The target is a DUF4031 domain-containing protein.

Target sequence: MAVYVDDMRAPYGRMVMCHMLADTDQELHAMAARIGVARRWHQKAGTPHSHYDICLSKRMKAVAAGAVEIGRPDVAALIQRKRAATANDGEA

Starting nanobody, numbered sequentially along the chain: EVQLVESGGGLVQPGRSLTLSCAASGFTVSDYAMGWYRQAPGKQRELVAAIFLDVTKYADSVKGRFTISRDNAKNSIYLQMNSLRPEDTALYYCAADDDPREVMYWGQGTQVTVSS

Predicted complex (target, then binder):
Amino acid sequence: MAVYVDDMRAPYGRMVMCHMLADTDQELHAMAARIGVARRWHQKAGTPHSHYDICLSKRMKAVAAGAVEIGRPDVAALIQRKRAATANDGEA
Amino acid sequence: EVQLVESGGGLVQPGRSLTLSCAASGFTVSDYAMGWYRQAPGKQRELVAAIFLDVTKYADSVKGRFTISRDNAKNSIYLQMNSLRPEDTALYYCAADDDPREVMYWGQGTQVTVSS
Repeated sequence: MAVYVDDMRAPYGRMVMCHMLADTDQELHAMAARIGVARRWHQKAGTPHSHYDICLSKRMKAVAAGAVEIGRPDVAALIQRKRAATANDGEA
Repeated sequence: EVQLVESGGGLVQPGRSLTLSCAASGFTVSDYAMGWYRQAPGKQRELVAAIFLDVTKYADSVKGRFTISRDNAKNSIYLQMNSLRPEDTALYYCAADDDPREVMYWGQGTQVTVSS
């Protein structure tokens, strides 16, 4: 159901990115396709830390499409929730 | 060809207000995610406010005090900074996110100093 975006990180080189996460990889990939984020930006697939690195423009598009802005405590809570769900479902 | 020029910085006392301006050339501000970033001495550059489409975003530390706006006729963005605090002291940059080129364009920065 939900896709999340965290805060923009400090600039590194010419890029400034944040993480886009979701409750499931299916929801994550669907939002990425909707906002035009290439699959190469997907990191840590199949783990609770699964996410895309996205730029400011894509972050703003994701929020316009319904993504929820979250801070560091909410990211941690999401990771724990996904870790628990993965252990119960046997999704490694 | 892409150029961002900030203005409006200065030395002000705590509790006062400033308005920063950023004039853009070489592109149309409404087509890009535009933002204000700041870098204080010894700290990393951080996002302060951003505007794109119908969406705005603010850093938690400035919510309720700072307002970003866009004037498409003047191809400019602004940052209204109210209730300024010493911790707002920083070099403030205007930035534009060029998603297709995977690069962010920066202005030269304008200094804001909040001190007694």

Every structure and binding outcome here is computed, not measured.

## Mutant 1

We begin in the binder's CDR3 loop with Val103 to Pro, and predicted affinity falls. Proline restricts the backbone, which may matter, but neither this mutant nor the starting design can be placed reliably on the target. The starting design remains the current lead.

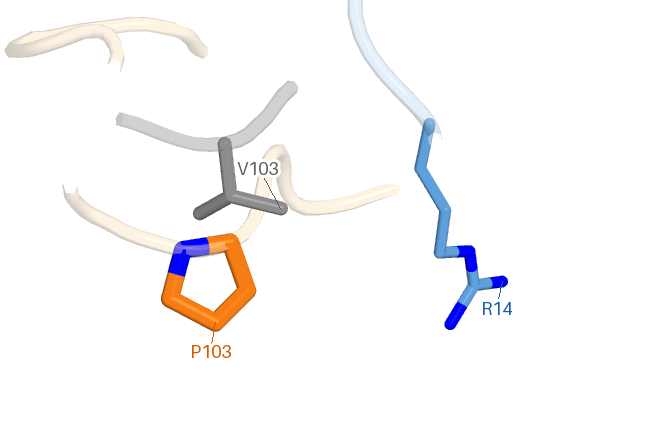
Val103 to Pro near target Arg14, with the old side chain gray, the new one orange and the target blue. The close-ups each come from a single predicted structure, whose polar contacts are dashed; the text follows the consensus of the predictions, so the two can differ.

## Mutant 2

Changing Phe52 to Gln, in CDR2, is expected to leave a weaker binder. An aromatic ring gives way to a polar amide, but the docking is still uncertain, so contacts cannot tell us why.

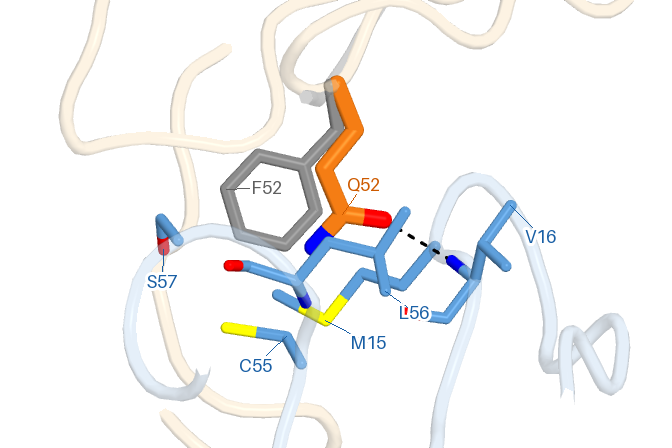
Phe52 to Gln near target Cys55, Leu56 and Ser57, with the old binder laid onto the new pose.

## Mutant 3

Next we assess Asp99 to Glu with Met104 to Val, both in CDR3, and this mutant is predicted to bind more strongly than the current lead. Now a credible interface appears. Glu99 lies against target Cys55 and Lys58, where a longer acidic side chain plausibly suits the positive charge. Val104 rests on target Met15 and Val16, and its backbone hydrogen-bonds to that of target Arg14. We cannot divide the credit, and both edits carry forward.

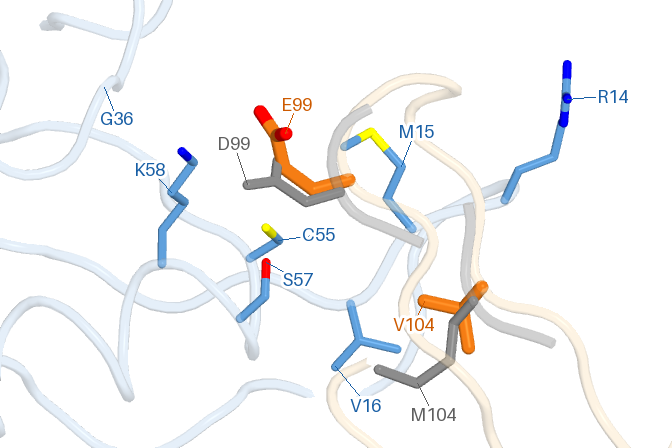
Asp99 to Glu and Met104 to Val, with target Arg14, Met15, Val16, Cys55 and Lys58.

## Mutant 4

Computed for Asp97 to Glu with Glu102 to Gly, again in CDR3: much weaker binding. In the current lead, Asp97 hydrogen-bonds to the backbone of target Leu56 and Ser57, while Glu102 touches target Met15 and Trp41 and forms a salt bridge with Arg40. The mutant has no dependable placement. Glycine removes a side chain and loosens the loop, but either edit could be responsible.

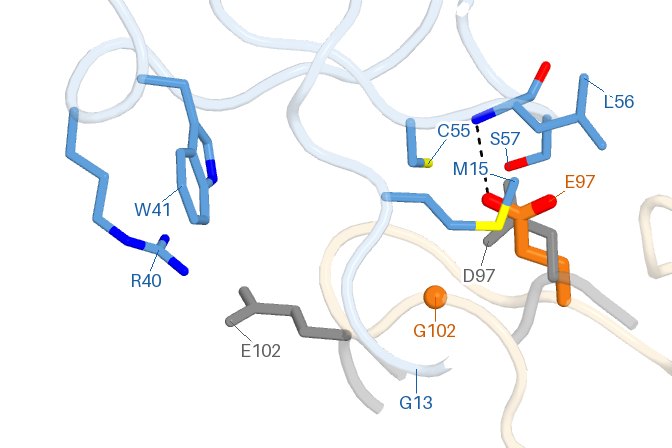
Asp97 to Glu and Glu102 to Gly, with target Met15, Arg40, Trp41, Leu56 and Ser57.

## Mutant 5

The binder takes Ile51 to Val and Val55 to Ile in CDR2, plus Asp97 to Met and Val103 to Tyr in CDR3, and predicted affinity falls sharply. Before, the CDR2 pair meets target Met60, Ile51 only faintly, and Val103 meets target Arg14. Afterwards, no clear pose emerges. Methionine cannot reproduce the hydrogen bonds of Asp97, which makes it one suspect.

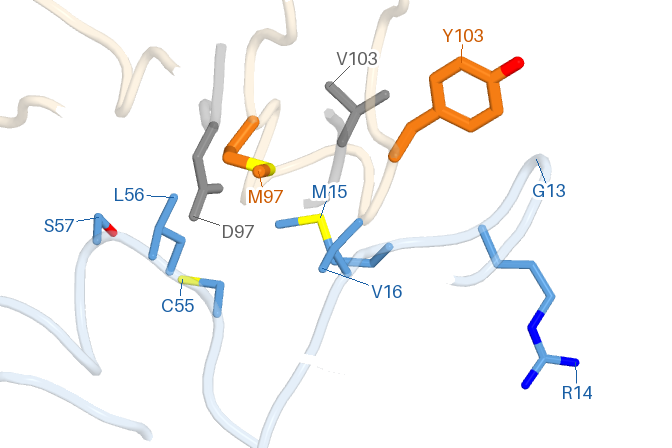
Asp97 to Met and Val103 to Tyr, with target Arg14, Cys55, Leu56 and Ser57.

## Mutant 6

Changing Asp97 to Glu and Glu102 to Leu is expected to leave a stronger binder. Glu97 keeps the bonds to the target backbone, adds one to target Ser57 and reaches Met15. Leu102 gives up the salt bridge but still covers target Met15 and Trp41, while binder Val104 slips off target Val16.

Notice that only position 102 separates this from mutant 4. Leucine does far better than glycine, probably because those greasy target residues need a side chain against them. Both edits join the current lead.

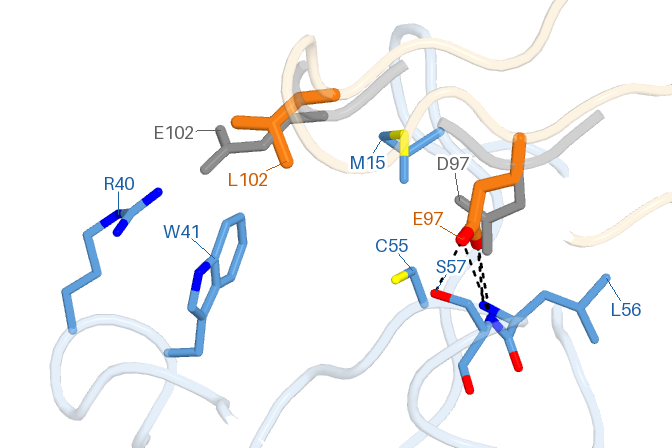
Asp97 to Glu and Glu102 to Leu, with target Met15, Arg40, Trp41, Leu56 and Ser57.

## Mutant 7

We assess Phe52 to Tyr with Glu97 back to Asp, and predicted binding is far weaker than the current lead's. Either ring lies on target Ser57, Met60 and Lys61. The shorter Asp97, however, holds only target Leu56, losing Met15, Cys55 and Ser57, so lost reach is the likelier cause.

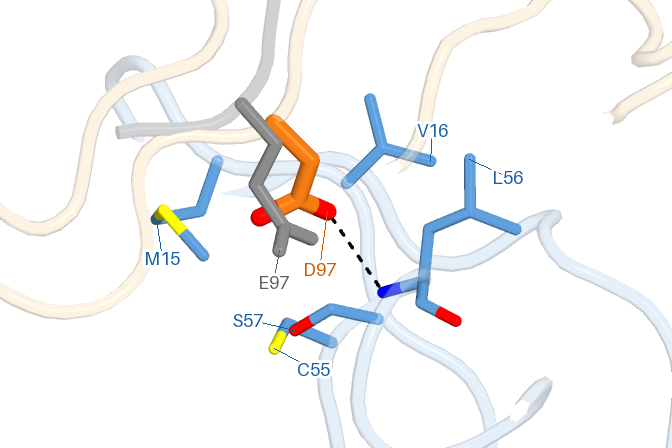
Glu97 to Asp, with target Met15, Cys55, Leu56 and Ser57.

## Mutant 8

Computed for Lys57 to Ser, in CDR2: tighter binding. The lysine forms a salt bridge with target Glu69, but also presses against the positive Arg59. Serine only grazes these two and Met60, and binder Phe52 loses contact with target Lys61. Relieving the repulsion seems to outweigh the lost contacts, and the serine carries forward.

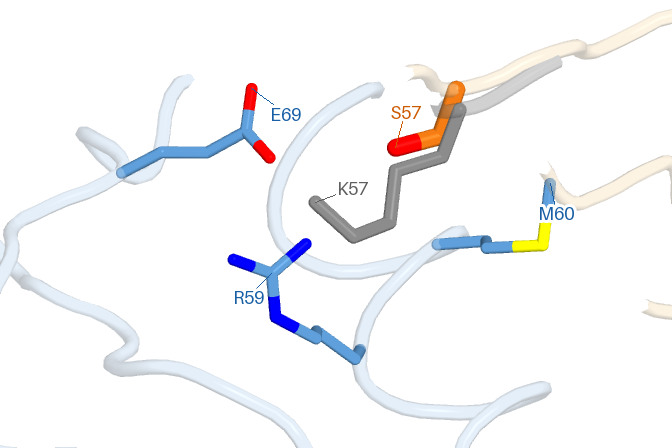
Lys57 to Ser, with target Arg59, Met60 and Glu69.

## Mutant 9

The binder takes Ala50 to Leu, Ile51 to Tyr and Phe52 to Met in CDR2, plus Asp98 to Phe in CDR3, and modelled affinity drops steeply. In the current lead, Ala50 sits against target Leu56 and Met60, and Phe52 against target Ser57 and Met60; the other two hardly engage. The mutant finds no convincing fit, perhaps because of the added bulk.

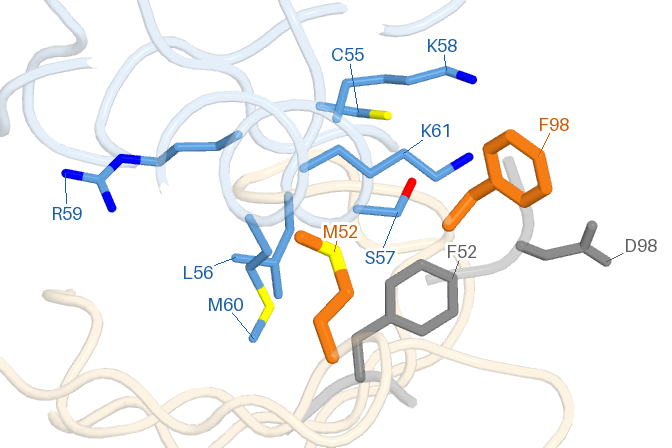
Phe52 to Met and Asp98 to Phe, laid onto the earlier design's pose, with target Cys55 through Lys61.

## Mutant 10

Changing Phe52 to Tyr and Thr56 to Phe, in CDR2, is expected to leave an about equally good binder. Tyr52 adds contact with target Lys61, and binder Ser57 gains a hydrogen bond to target Glu69. Position 56 only brushes target Met60 either way. The extra contacts bring no clear benefit, so the current lead stands.

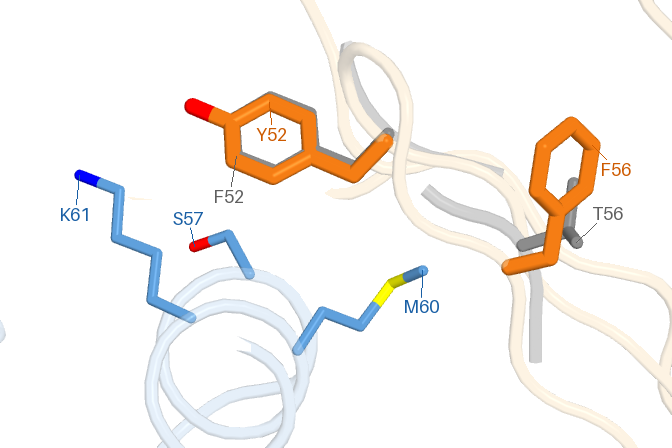
Phe52 to Tyr and Thr56 to Phe, with target Ser57, Met60 and Lys61.

## Mutant 11

We assess Phe52 to Tyr with Asp54 to Thr, also in CDR2, and the mutant is predicted to bind about as strongly as the current lead. The ring stays on target Ser57 and Met60, and position 54 makes no lasting contact before or after. Neither edit is kept, but this tolerance of tyrosine supports our reading of mutant 7.

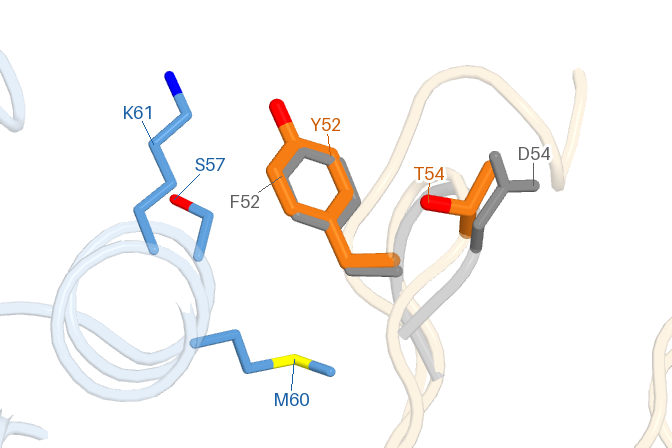
Phe52 to Tyr and Asp54 to Thr, with target Ser57, Met60 and Lys61.

## Mutant 12

Computed for Ala50 to Trp with Val104 to Leu: much weaker binding. Both enlarge residues already against the target, Ala50 at Leu56 and Met60, Val104 at Met15, and the docking becomes unreliable. As in mutant 9, crowding at position 50 is plausible, though neither mutant isolates it.

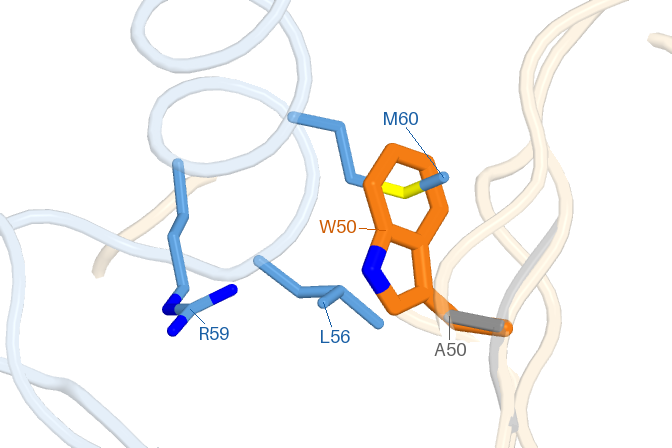
Ala50 to Trp, laid onto the earlier design's pose, with target Leu56, Arg59 and Met60.

## Mutant 13

The binder takes Tyr32 to Asn in CDR1, plus Phe52 to Tyr, Val55 to Met and Thr56 to Phe, and predicted affinity rises. Where Val55 meets only target Met60, the longer Met55 extends along the helix to Lys61 and Ala64. Tyr52 also reaches target Lys61, position 32 stays out of steady contact, and binder Glu46 loses its salt bridge to target Arg9.

The edits at 52 and 56 are neutral together in mutant 10, so Met55 is the likeliest contributor, though Asn32 could act indirectly. All four carry forward.

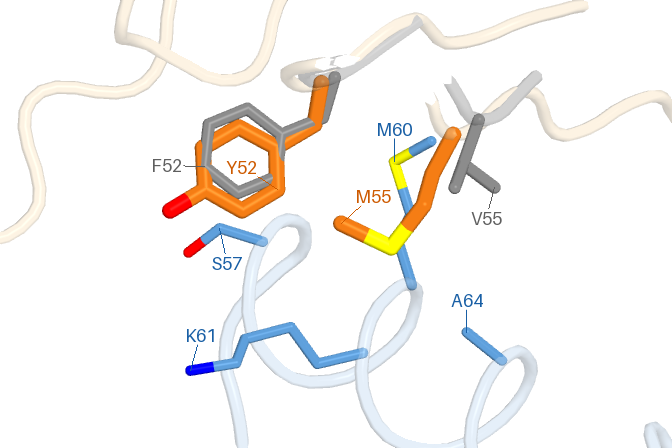
Phe52 to Tyr and Val55 to Met, with target Ser57, Met60, Lys61 and Ala64.

## Mutant 14

Changing Ala33 to Val in CDR1, with Met55 to Phe, Phe56 to Val and Glu97 to Thr, is expected to leave a far weaker binder. The first three positions keep their partners, but Thr97 loses every steady contact of the glutamate. Binder Glu99 also loses its salt bridge to target Lys58, and new contacts elsewhere do not compensate. Suspicion again falls on shortening residue 97.

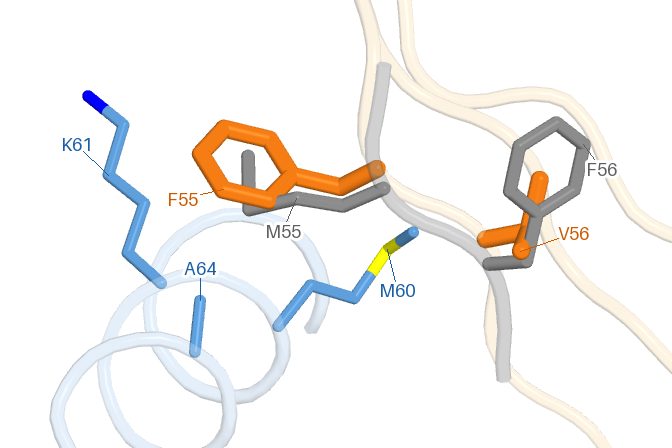
Met55 to Phe and Phe56 to Val, with target Met60, Lys61 and Ala64.

## Mutant 15

We assess Val103 to Ala alone, and predicted binding roughly matches the current lead's. Alanine still leans on target Arg14, although binder Glu99 loses a hydrogen bond to target Ser57. Valine's branches appear dispensable, but the edit is not kept.

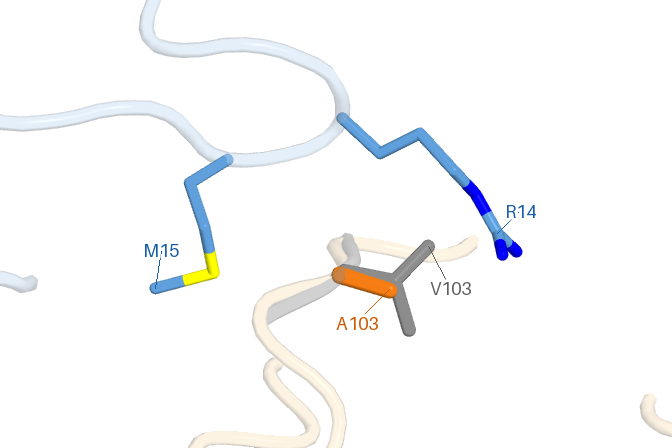
Val103 to Ala, with target Arg14 and Met15.

## Mutant 16

Computed for Leu102 to Gly with Val104 to Met: much weaker binding. Both original side chains rest on target Met15. Now Gly102 merely skims it, and Met104 lies on target Val16 instead, keeping its backbone bond to Arg14. Binder Glu99 loses its salt bridge too. Uncovering Met15 may explain the drop, consistent with mutant 4.

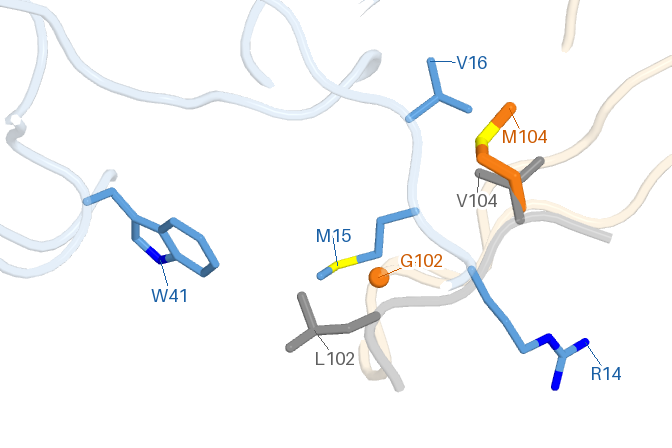
Leu102 to Gly and Val104 to Met, with target Arg14, Met15, Val16 and Trp41.

## Mutant 17

The binder takes Leu102 to Asp and Val103 to Lys, and predicted affinity falls. The partners are unchanged, but Asp102 puts a charge against nonpolar target Met15, and Lys103 brings a like charge beside target Arg14. Either mismatch could account for the loss, and neither edit is kept.

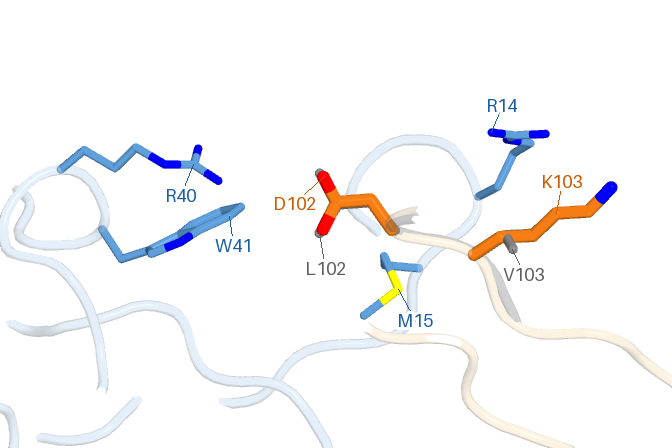
Leu102 to Asp and Val103 to Lys, with target Arg14, Met15, Arg40 and Trp41.

## What this target wants

The best design is mutant 13, which includes the edits of mutants 3, 6 and 8 and is predicted to bind far better than the starting design.

Its sequence: EVQLVESGGGLVQPGRSLTLSCAASGFTVSDNAMGWYRQAPGKQRELVAAIYLDMFSYADSVKGRFTISRDNAKNSIYLQMNSLRPEDTALYYCAAEDEPRLVVYWGQGTQVTVSS

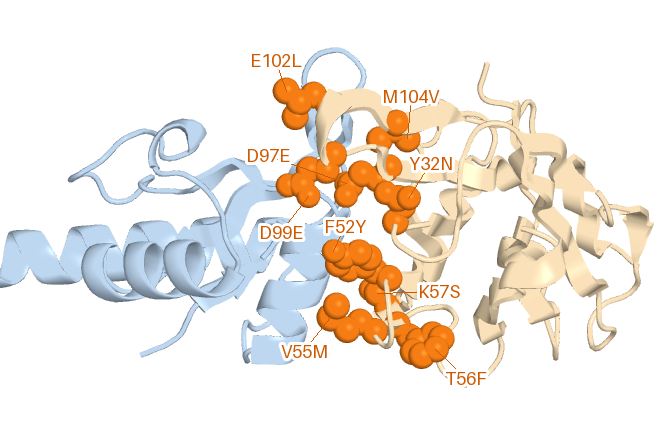
The final complex, with the target pale blue, the binder pale orange and side chains changed from the start as orange spheres.

In CDR3, the predictions favor glutamate at 97, long enough to hydrogen-bond with target Leu56 and Ser57 while touching Met15, and another at 99 to pair with target Lys58. They favor nonpolar Leu102 and Val104 over target Met15, with a small, uncharged residue at 103 beside target Arg14.

In CDR2, facing the target helix around Met60, they favor a small residue at 50, an aromatic ring at 52, probably methionine at 55, and serine over lysine at 57. The binder's unedited framework residues Gln44, Leu47 and Trp106 add contacts with target Arg9, Met8 and Val16, respectively.

The predictions discourage positive charge beside target Arg59 or Arg14, bulk at binder position 50, a shorter or nonpolar residue at 97, glycine at 102 and proline at 103. Most of these lessons come from combined edits, so they remain inferences.